The target is a UPF0033 domain-containing protein from Sulfolobaceae.

Target sequence: MKVIKTNEVCPVVILKVMREWRTVSGEEELMVRTPWEAVTQELEKWCNETGNQYLGYTKENGEFVIRLKLRR

Starting nanobody, numbered sequentially rather than by an antibody scheme: QVQLVESGGALVQPGGSLRLSCAASGFTFEVLAMRWYRQAPGKEREWVAAIRSNGGTKTYEDSVKGRFTISRDDARNTVYLQMNSLKPEDTAVYYCAARELIVDEERPYYRFYDHWGQGTQVTVSS

Predicted complex (target, then binder):
Amino acid sequence: MKVIKTNEVCPVVILKVMREWRTVSGEEELMVRTPWEAVTQELEKWCNETGNQYLGYTKENGEFVIRLKLRR
Amino acid sequence: QVQLVESGGALVQPGGSLRLSCAASGFTFEVLAMRWYRQAPGKEREWVAAIRSNGGTKTYEDSVKGRFTISRDDARNTVYLQMNSLKPEDTAVYYCAARELIVDEERPYYRFYDHWGQGTQVTVSS
């Protein structure tokens, strides 16, 4: 499982997720670690629009730990 | 220039069948889904069917399930709507739509943009 850990703003994080998505063959889980709650909301919207699966998030040590299932 | 060109609209009797086509071209970015919508006189445009690019998942509005089938021919870059068991209430202008995922990595941003065709008239009349 790949992990993106970043404190960057939403557009940059989503573009990083898109880069990983382009390399997916079949189905792959991705974890995103971010201090920003807004990223949880934006990734959920992005998954809904692109047909990827949003698995939710947990909060760990002041960070949001978001899990996605990417599909090609 | 993105172009969506619908064709195949006609006058048919109730219970008849019709196949609509949507020829698509000119996209720069990934197309996430192709959709069919329809608009009857005096009504709002309503969603009818969709086919997603990833996995080819097909979805339908309840009133057309079992009667309409959306499909895609990637070699011809064309999406179809096969309409069977047509009813007078299916009378409408049918529109093809495509959702493009536009990406600019340098600004950075991304957005979803909907492209629309001009429509094709389907009339179901006895």

The effect of each edit, like every structure described, is computed rather than measured.

Step 1 makes P108I and Y110V in the binder's CDR3. P108 rests on target L15, while Y110 lies against target I14, M18 and W46 and hydrogen-bonds to E42. For this pair, predicted binding is far lower, and the starting design is kept. No reliable binding pose emerges. Valine has neither tyrosine's reach nor its hydroxyl, and losing proline may loosen the loop, so either edit could be responsible.

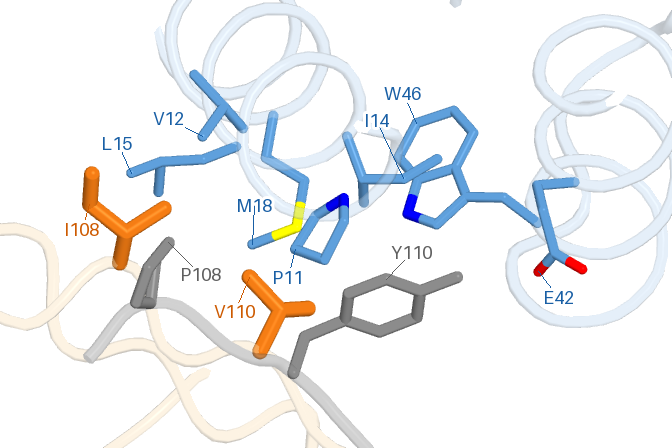
Y110V and P108I near target I14, L15, M18, E42 and W46, with old side chains gray, new ones orange and target residues blue. Only one of the repeated predictions is pictured each time, with dashes for its possible hydrogen bonds; the text counts only contacts that most of the models share.

Step 2 combines G55S in CDR2 with E106G in CDR3, where neither original residue holds a steady contact with the target. Modelled binding deteriorates sharply versus the starting design, and the nanobody cannot be placed with confidence. The contacts do not explain this. Removing one glycine and adding another may change the shapes the loops prefer.

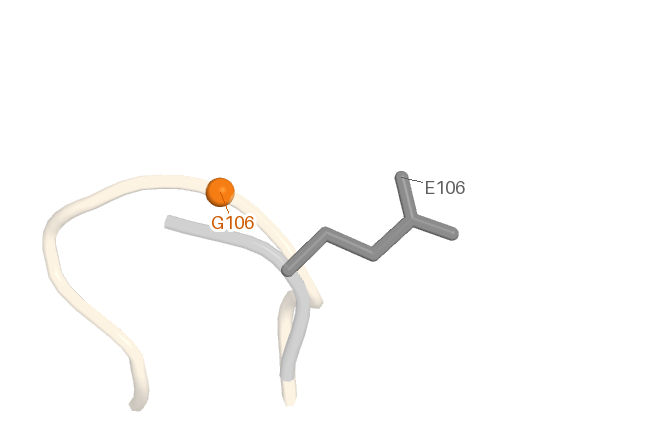
E106G, with no target residue near enough to be drawn.

Step 3 tries E30V in CDR1 and F112H in CDR3. E30 leans on target W21 and forms a salt bridge with R72; F112 covers target E49 and T50. Should these edits be adopted, the target is expected to be held much more weakly. The resulting complex is too uncertain to read. Valine cannot make the salt bridge and histidine offers a smaller, more polar ring, but their effects cannot be separated.

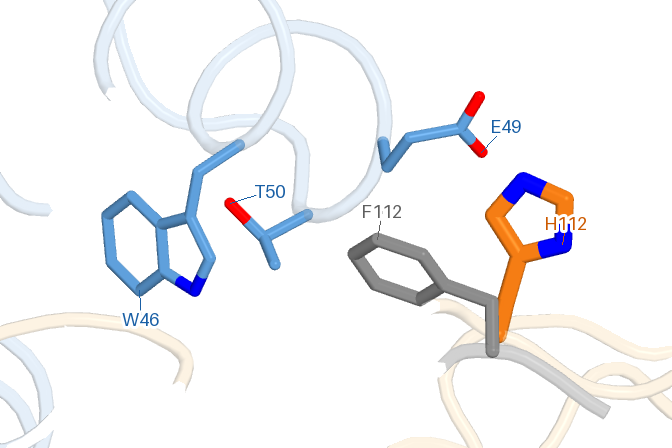
F112H laid onto the earlier pose, beside target W46, E49 and T50.

Step 4 introduces R52Y in CDR2 and R99Y in CDR3. R52 hydrogen-bonds to the backbone of target E49 and touches G51, while R99 forms a salt bridge with that same glutamate. The computed effect on target engagement is about neutral, and the starting design stays in place. Binder Y52 has no lasting contact, but Y99 hydrogen-bonds to target E49. Neither arginine seems indispensable, perhaps because a neutral donor can also satisfy the carboxylate.

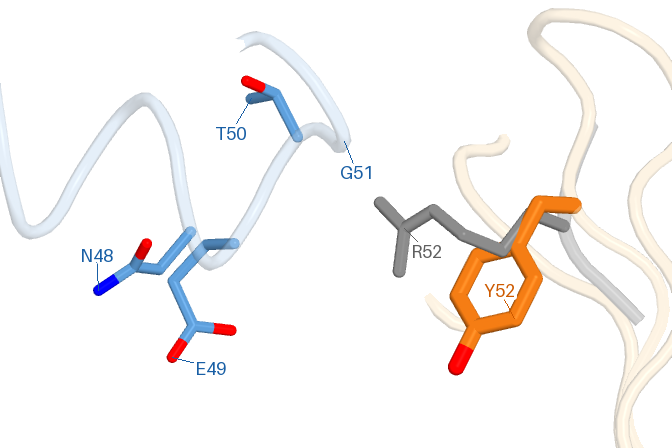
R52Y beside target N48, E49, T50 and G51.

Step 5 pairs N54R in CDR2 with R99E. N54 hydrogen-bonds to the backbone of target T50 and G51, and R99 pairs with target E49. The variant is predicted to be strongly affinity-lowering, and it has no dependable pose. Glutamate at binder position 99 would face a like charge, and arginine may be too long to reproduce asparagine's backbone bonds.

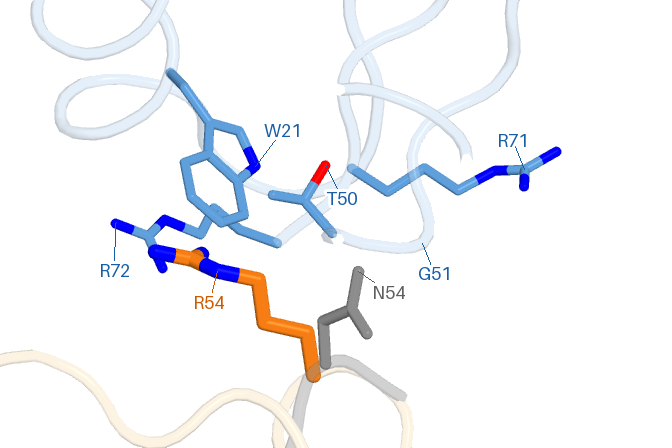
N54R laid onto the earlier pose, among target W21, T50, G51, R71 and R72.

Step 6 makes L101Q and F112H in CDR3, where L101 sits against target M18 and F112 against target E49 and T50. For these edits, computed binding is much lower than for the starting design. No trustworthy arrangement is found. Both edits make a hydrophobic contact more polar, which may discourage its burial. F112H has now appeared in two poor variants, though never alone.

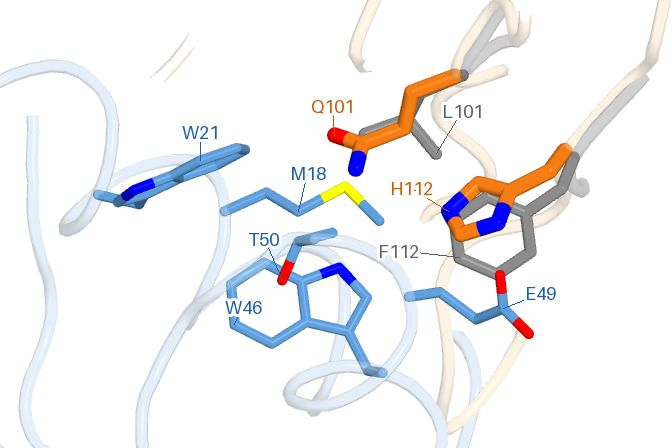
F112H and L101Q overlaid on the earlier pose, with target M18, W21, W46, E49 and T50.

Step 7 brings R99S and E105D to CDR3. Both original residues form salt bridges, R99 with target E49 and E105 with target R19 and R22. Predicted binding falls steeply versus the starting design, leaving the pose unresolved. Aspartate keeps the charge but is one carbon shorter, and serine is much shorter than arginine, so lost reach is a plausible cause at either site.

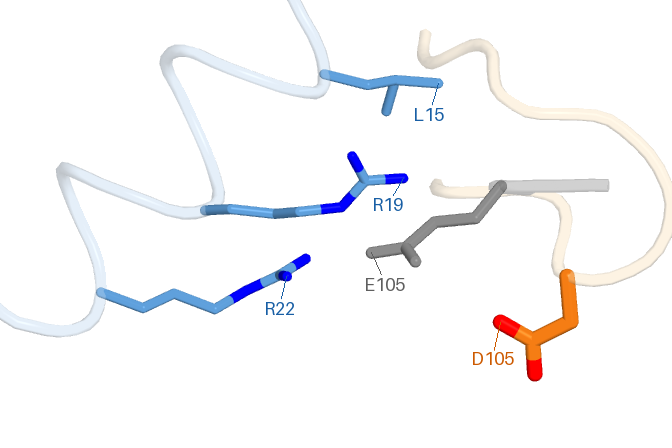
E105D overlaid on the earlier pose, near target L15, R19 and R22.

Step 8 tests V103I and Y110K, also in CDR3. V103 only grazes target L15, M18 and R22, whereas Y110 engages target I14, M18, W46 and E42. With these edits adopted, the modelled hold on the target becomes far weaker. New contacts cannot be assigned reliably. Lysine would put a charge on a largely nonpolar patch suited to an aromatic ring, although the added bulk of isoleucine may also matter.

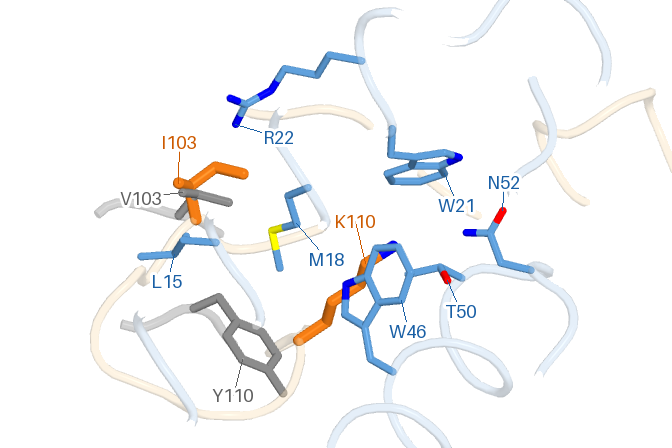
Y110K and V103I laid onto the earlier pose, with target residues including L15, M18, R22 and W46.

Step 9 combines E30T with R52E. E30 meets target W21 and R72, and R52 meets target G51 and the E49 backbone. Predicted target engagement is greatly reduced relative to the starting design, with no convincing pose. The cause may be electrostatic: threonine gives up the pairing with target R72, and the new glutamate would lie near the acidic target E49.

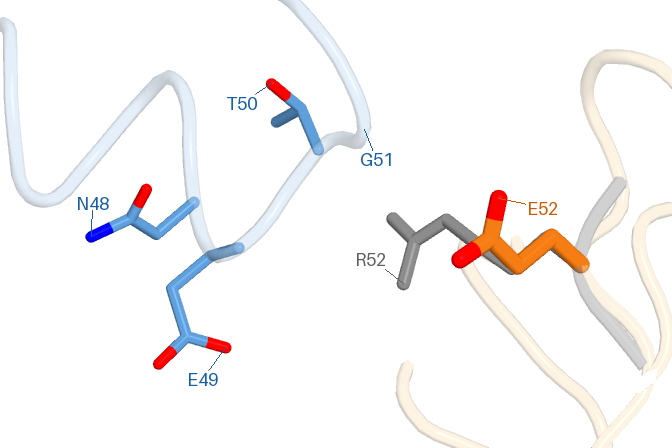
R52E superposed on the earlier pose, beside target N48, E49, T50 and G51.

Step 10 makes L32I in CDR1 together with R99K. L32 rests on target T50, and R99 forms its salt bridge with target E49. The variant is predicted to be affinity-enhancing and becomes the best design so far, so both edits carry forward. I32 and K99 keep those same contacts, while binder N54 loses its hydrogen bond to the target T50 backbone. The contacts offer no clear reason for the gain; similar chemistry in a different shape may simply fit this helix better.

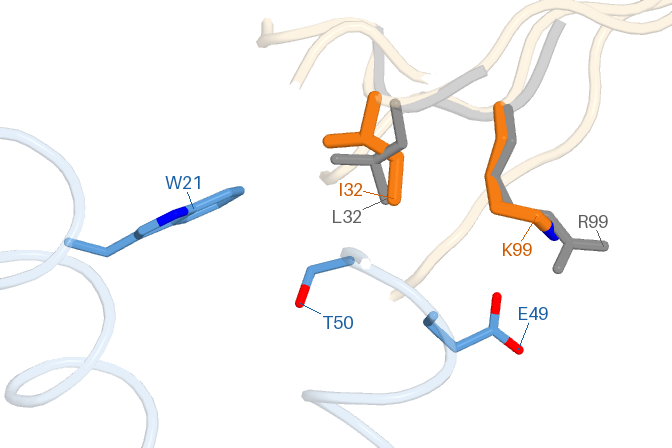
L32I and R99K near target W21, E49 and T50.

Step 11 applies I32V and V103I to that design. I32 contacts target T50, and V103 brushes target L15 and M18. For this pair, expected binding is far lower, and the placement of the nanobody becomes uncertain. Each edit changes just one carbon. Valine may be too short for a contact that leucine and isoleucine both make, or binder position 103 may lack room for isoleucine, which would also fit step 8.

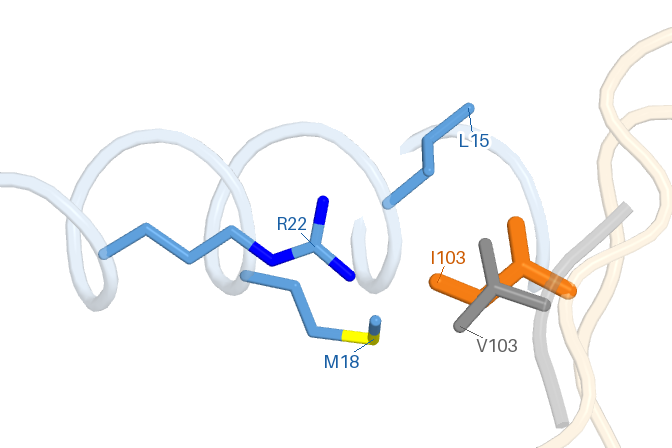
V103I beside target L15, M18 and R22.

Step 12 introduces R52I and F112Y. In the best design so far, R52 hydrogen-bonds to the backbone of target N48 and E49 and touches G51, while F112 lies over target E49 and T50. Modelled binding improves over that design, and both edits are retained alongside L32I and R99K.

I52 only skims target residues 48 to 51, and Y112 lies against target K45 and E49. Binder I32 gains contact with target E49, and binder N54 gains hydrogen bonds to the backbone of target T50 and G51. In exchange, N54 loses its packing against target R72, and binder Y110 against target W46. The smaller residue at 52 may let CDR2 settle, or tyrosine may suit the charged helix surface better than phenylalanine; neither edit can be credited alone.

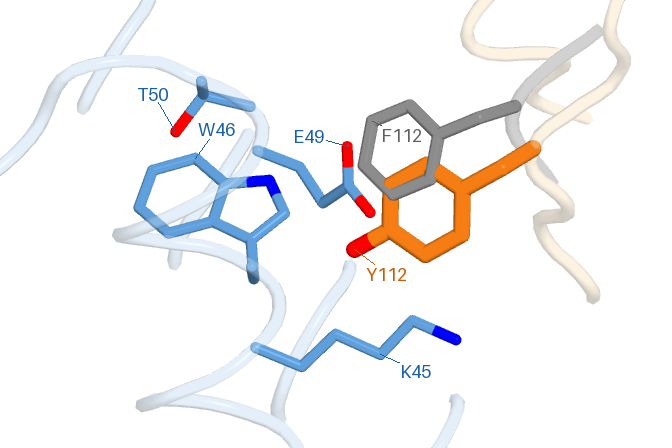
F112Y beside target K45, W46, E49 and T50.

Step 13 tries I52L and N54Q in CDR2. I52 makes only glancing contact, while N54 now rests on target W21 and hydrogen-bonds to the backbone of T50, G51 and R71. Should the pair be adopted, the target is predicted to be held much more weakly. L52 skims the same residues as before, and Q54 keeps the contact with target W21 but none of the backbone bonds. Glutamine's extra carbon probably misplaces the amide, though a contribution from leucine is not excluded.

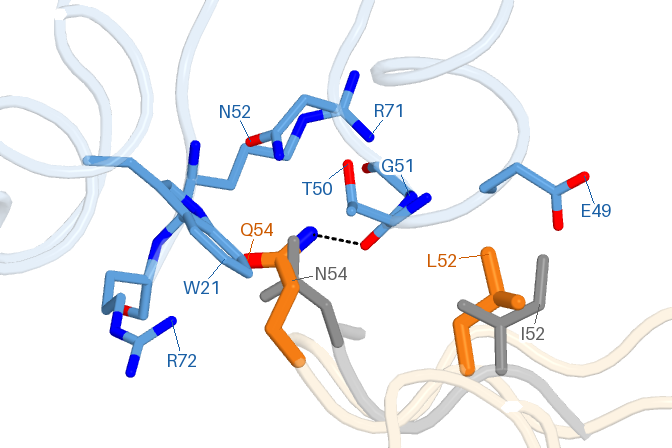
N54Q and I52L among target residues including W21, T50, G51 and R71.

Step 14 pairs N54I with Y110M. N54 supplies those backbone bonds, and Y110 now touches target P11, I14 and M18 while hydrogen-bonding to E42. Computed engagement is greatly reduced relative to the best design so far. The pose shifts, with I54 against target W21, R22 and R72, and M110 against target C10, P11, I14 and E42. Binder E30 trades target W21 and R72 for M18 and R22, binder I52 picks up target W21, and binder I32 leaves target E49. Neither new side chain can donate the former hydrogen bonds, which may have kept the nanobody aligned.

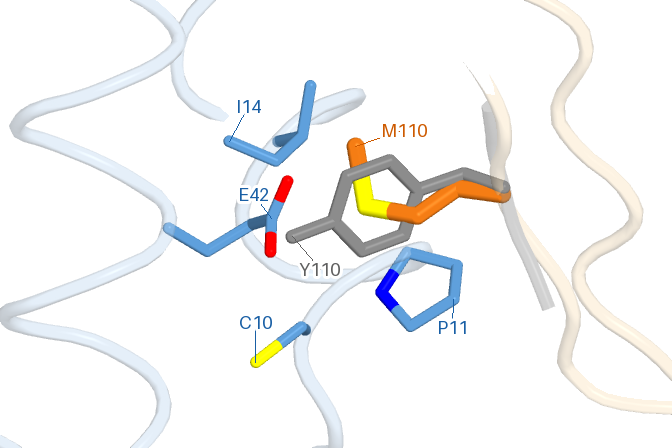
Y110M with the old binder laid onto the new pose, near target C10, P11, I14 and E42.

Step 15 makes I52Y and N54E, replacing the light touch of I52 on target residues 48 to 51 and the backbone-bound amide of N54. The variant is modelled as strongly affinity-lowering. Y52 settles against target E49, T50 and G51, and E54 contacts target W21 and forms a salt bridge with R72. However, the backbone bonds disappear, and binder E30 loses target W21. A carboxylate cannot donate hydrogen bonds as an amide does, and the added contacts apparently fail to compensate.

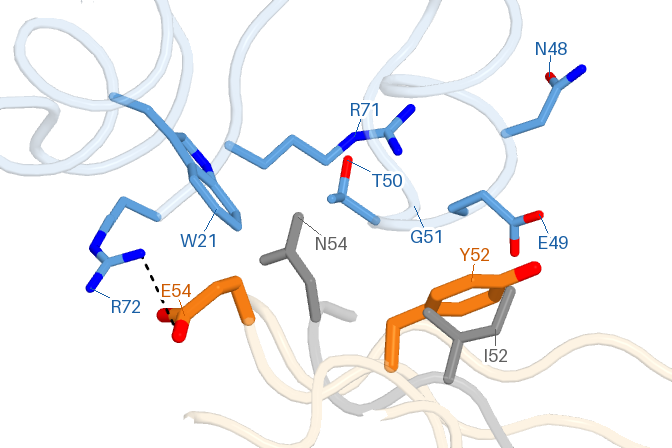
N54E and I52Y near target W21, E49, T50, G51 and R72.

Step 16 combines I52S with Y109L in CDR3. Both original residues barely reach the target, I52 at residues 48 to 51 and Y109 at L15. Predicted binding deteriorates severely versus the best design so far, and no credible pose remains. Such light contacts do not account for the loss, so one or both residues may instead support loop shape.

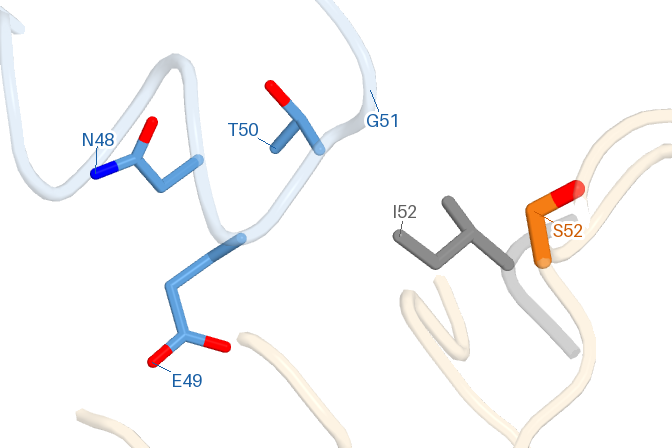
I52S superposed on the earlier pose, beside target N48, E49, T50 and G51.

Step 17 tests N54Y and Y112L. N54 bonds to the backbone of target T50, G51 and R71, and Y112 lies along target K45 and E49. Should these edits be adopted, the expected grip on the target is far weaker, so neither is kept. The complex cannot be modelled with confidence. Tyrosine may be too bulky for the asparagine site, while leucine lacks the flat ring shared by phenylalanine and tyrosine at binder position 112.

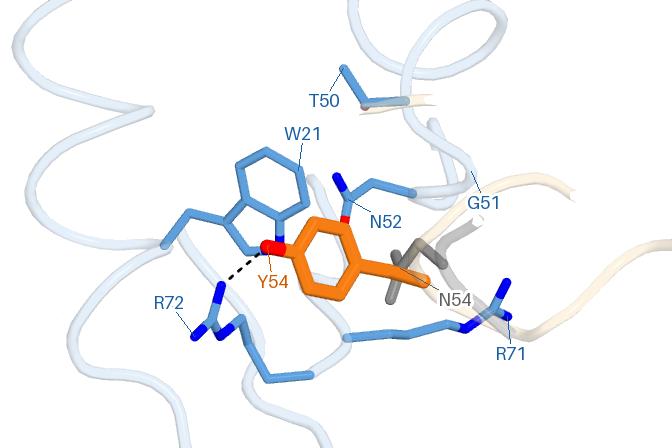
N54Y among target W21, T50, G51, N52, R71 and R72.

The best design overall comes from step 12 and carries L32I, R52I, R99K and F112Y. Its predicted binding is far better than that of the start, although confidence in the modelled interface is only moderate.

Final sequence: QVQLVESGGALVQPGGSLRLSCAASGFTFEVIAMRWYRQAPGKEREWVAAIISNGGTKTYEDSVKGRFTISRDDARNTVYLQMNSLKPEDTAVYYCAAKELIVDEERPYYRYYDHWGQGTQVTVSS

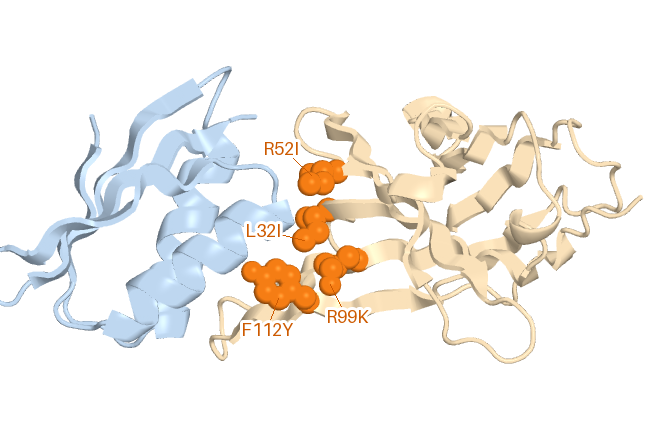
The whole final complex, with the target pale blue, the binder pale orange and side chains that differ from the start as orange spheres.

Against this target, the predictions favor a short amide, binder N54, bonded to the backbone of target T50, G51 and R71. They also favor a ring with a hydroxyl, binder Y110, spanning target P11, I14 and M18 and reaching E42. Every variant replacing either is predicted to bind far more weakly, though each carries a second edit. Around them, the favored design keeps nonpolar L101 and P108 on target M18 and L15, and two glutamates facing arginines: E30 opposite target R72, and E105 opposite target R19 and R22.

Along target K45, E49 and T50, the predictions favor isoleucine at binder position 32, lysine at 99 and tyrosine at 112, with isoleucine at 52 on the edge. These preferences arise in pairs, and a neutral hydrogen-bond donor at 99 also appears tolerable. The predictions argue against placing acids near target E49, making hydrophobic contacts polar, shortening salt-bridging side chains, or trading backbone hydrogen bonds for extra packing. Binder positions with little or no contact, such as 55, 103, 106 and 109, should not be assumed free to change.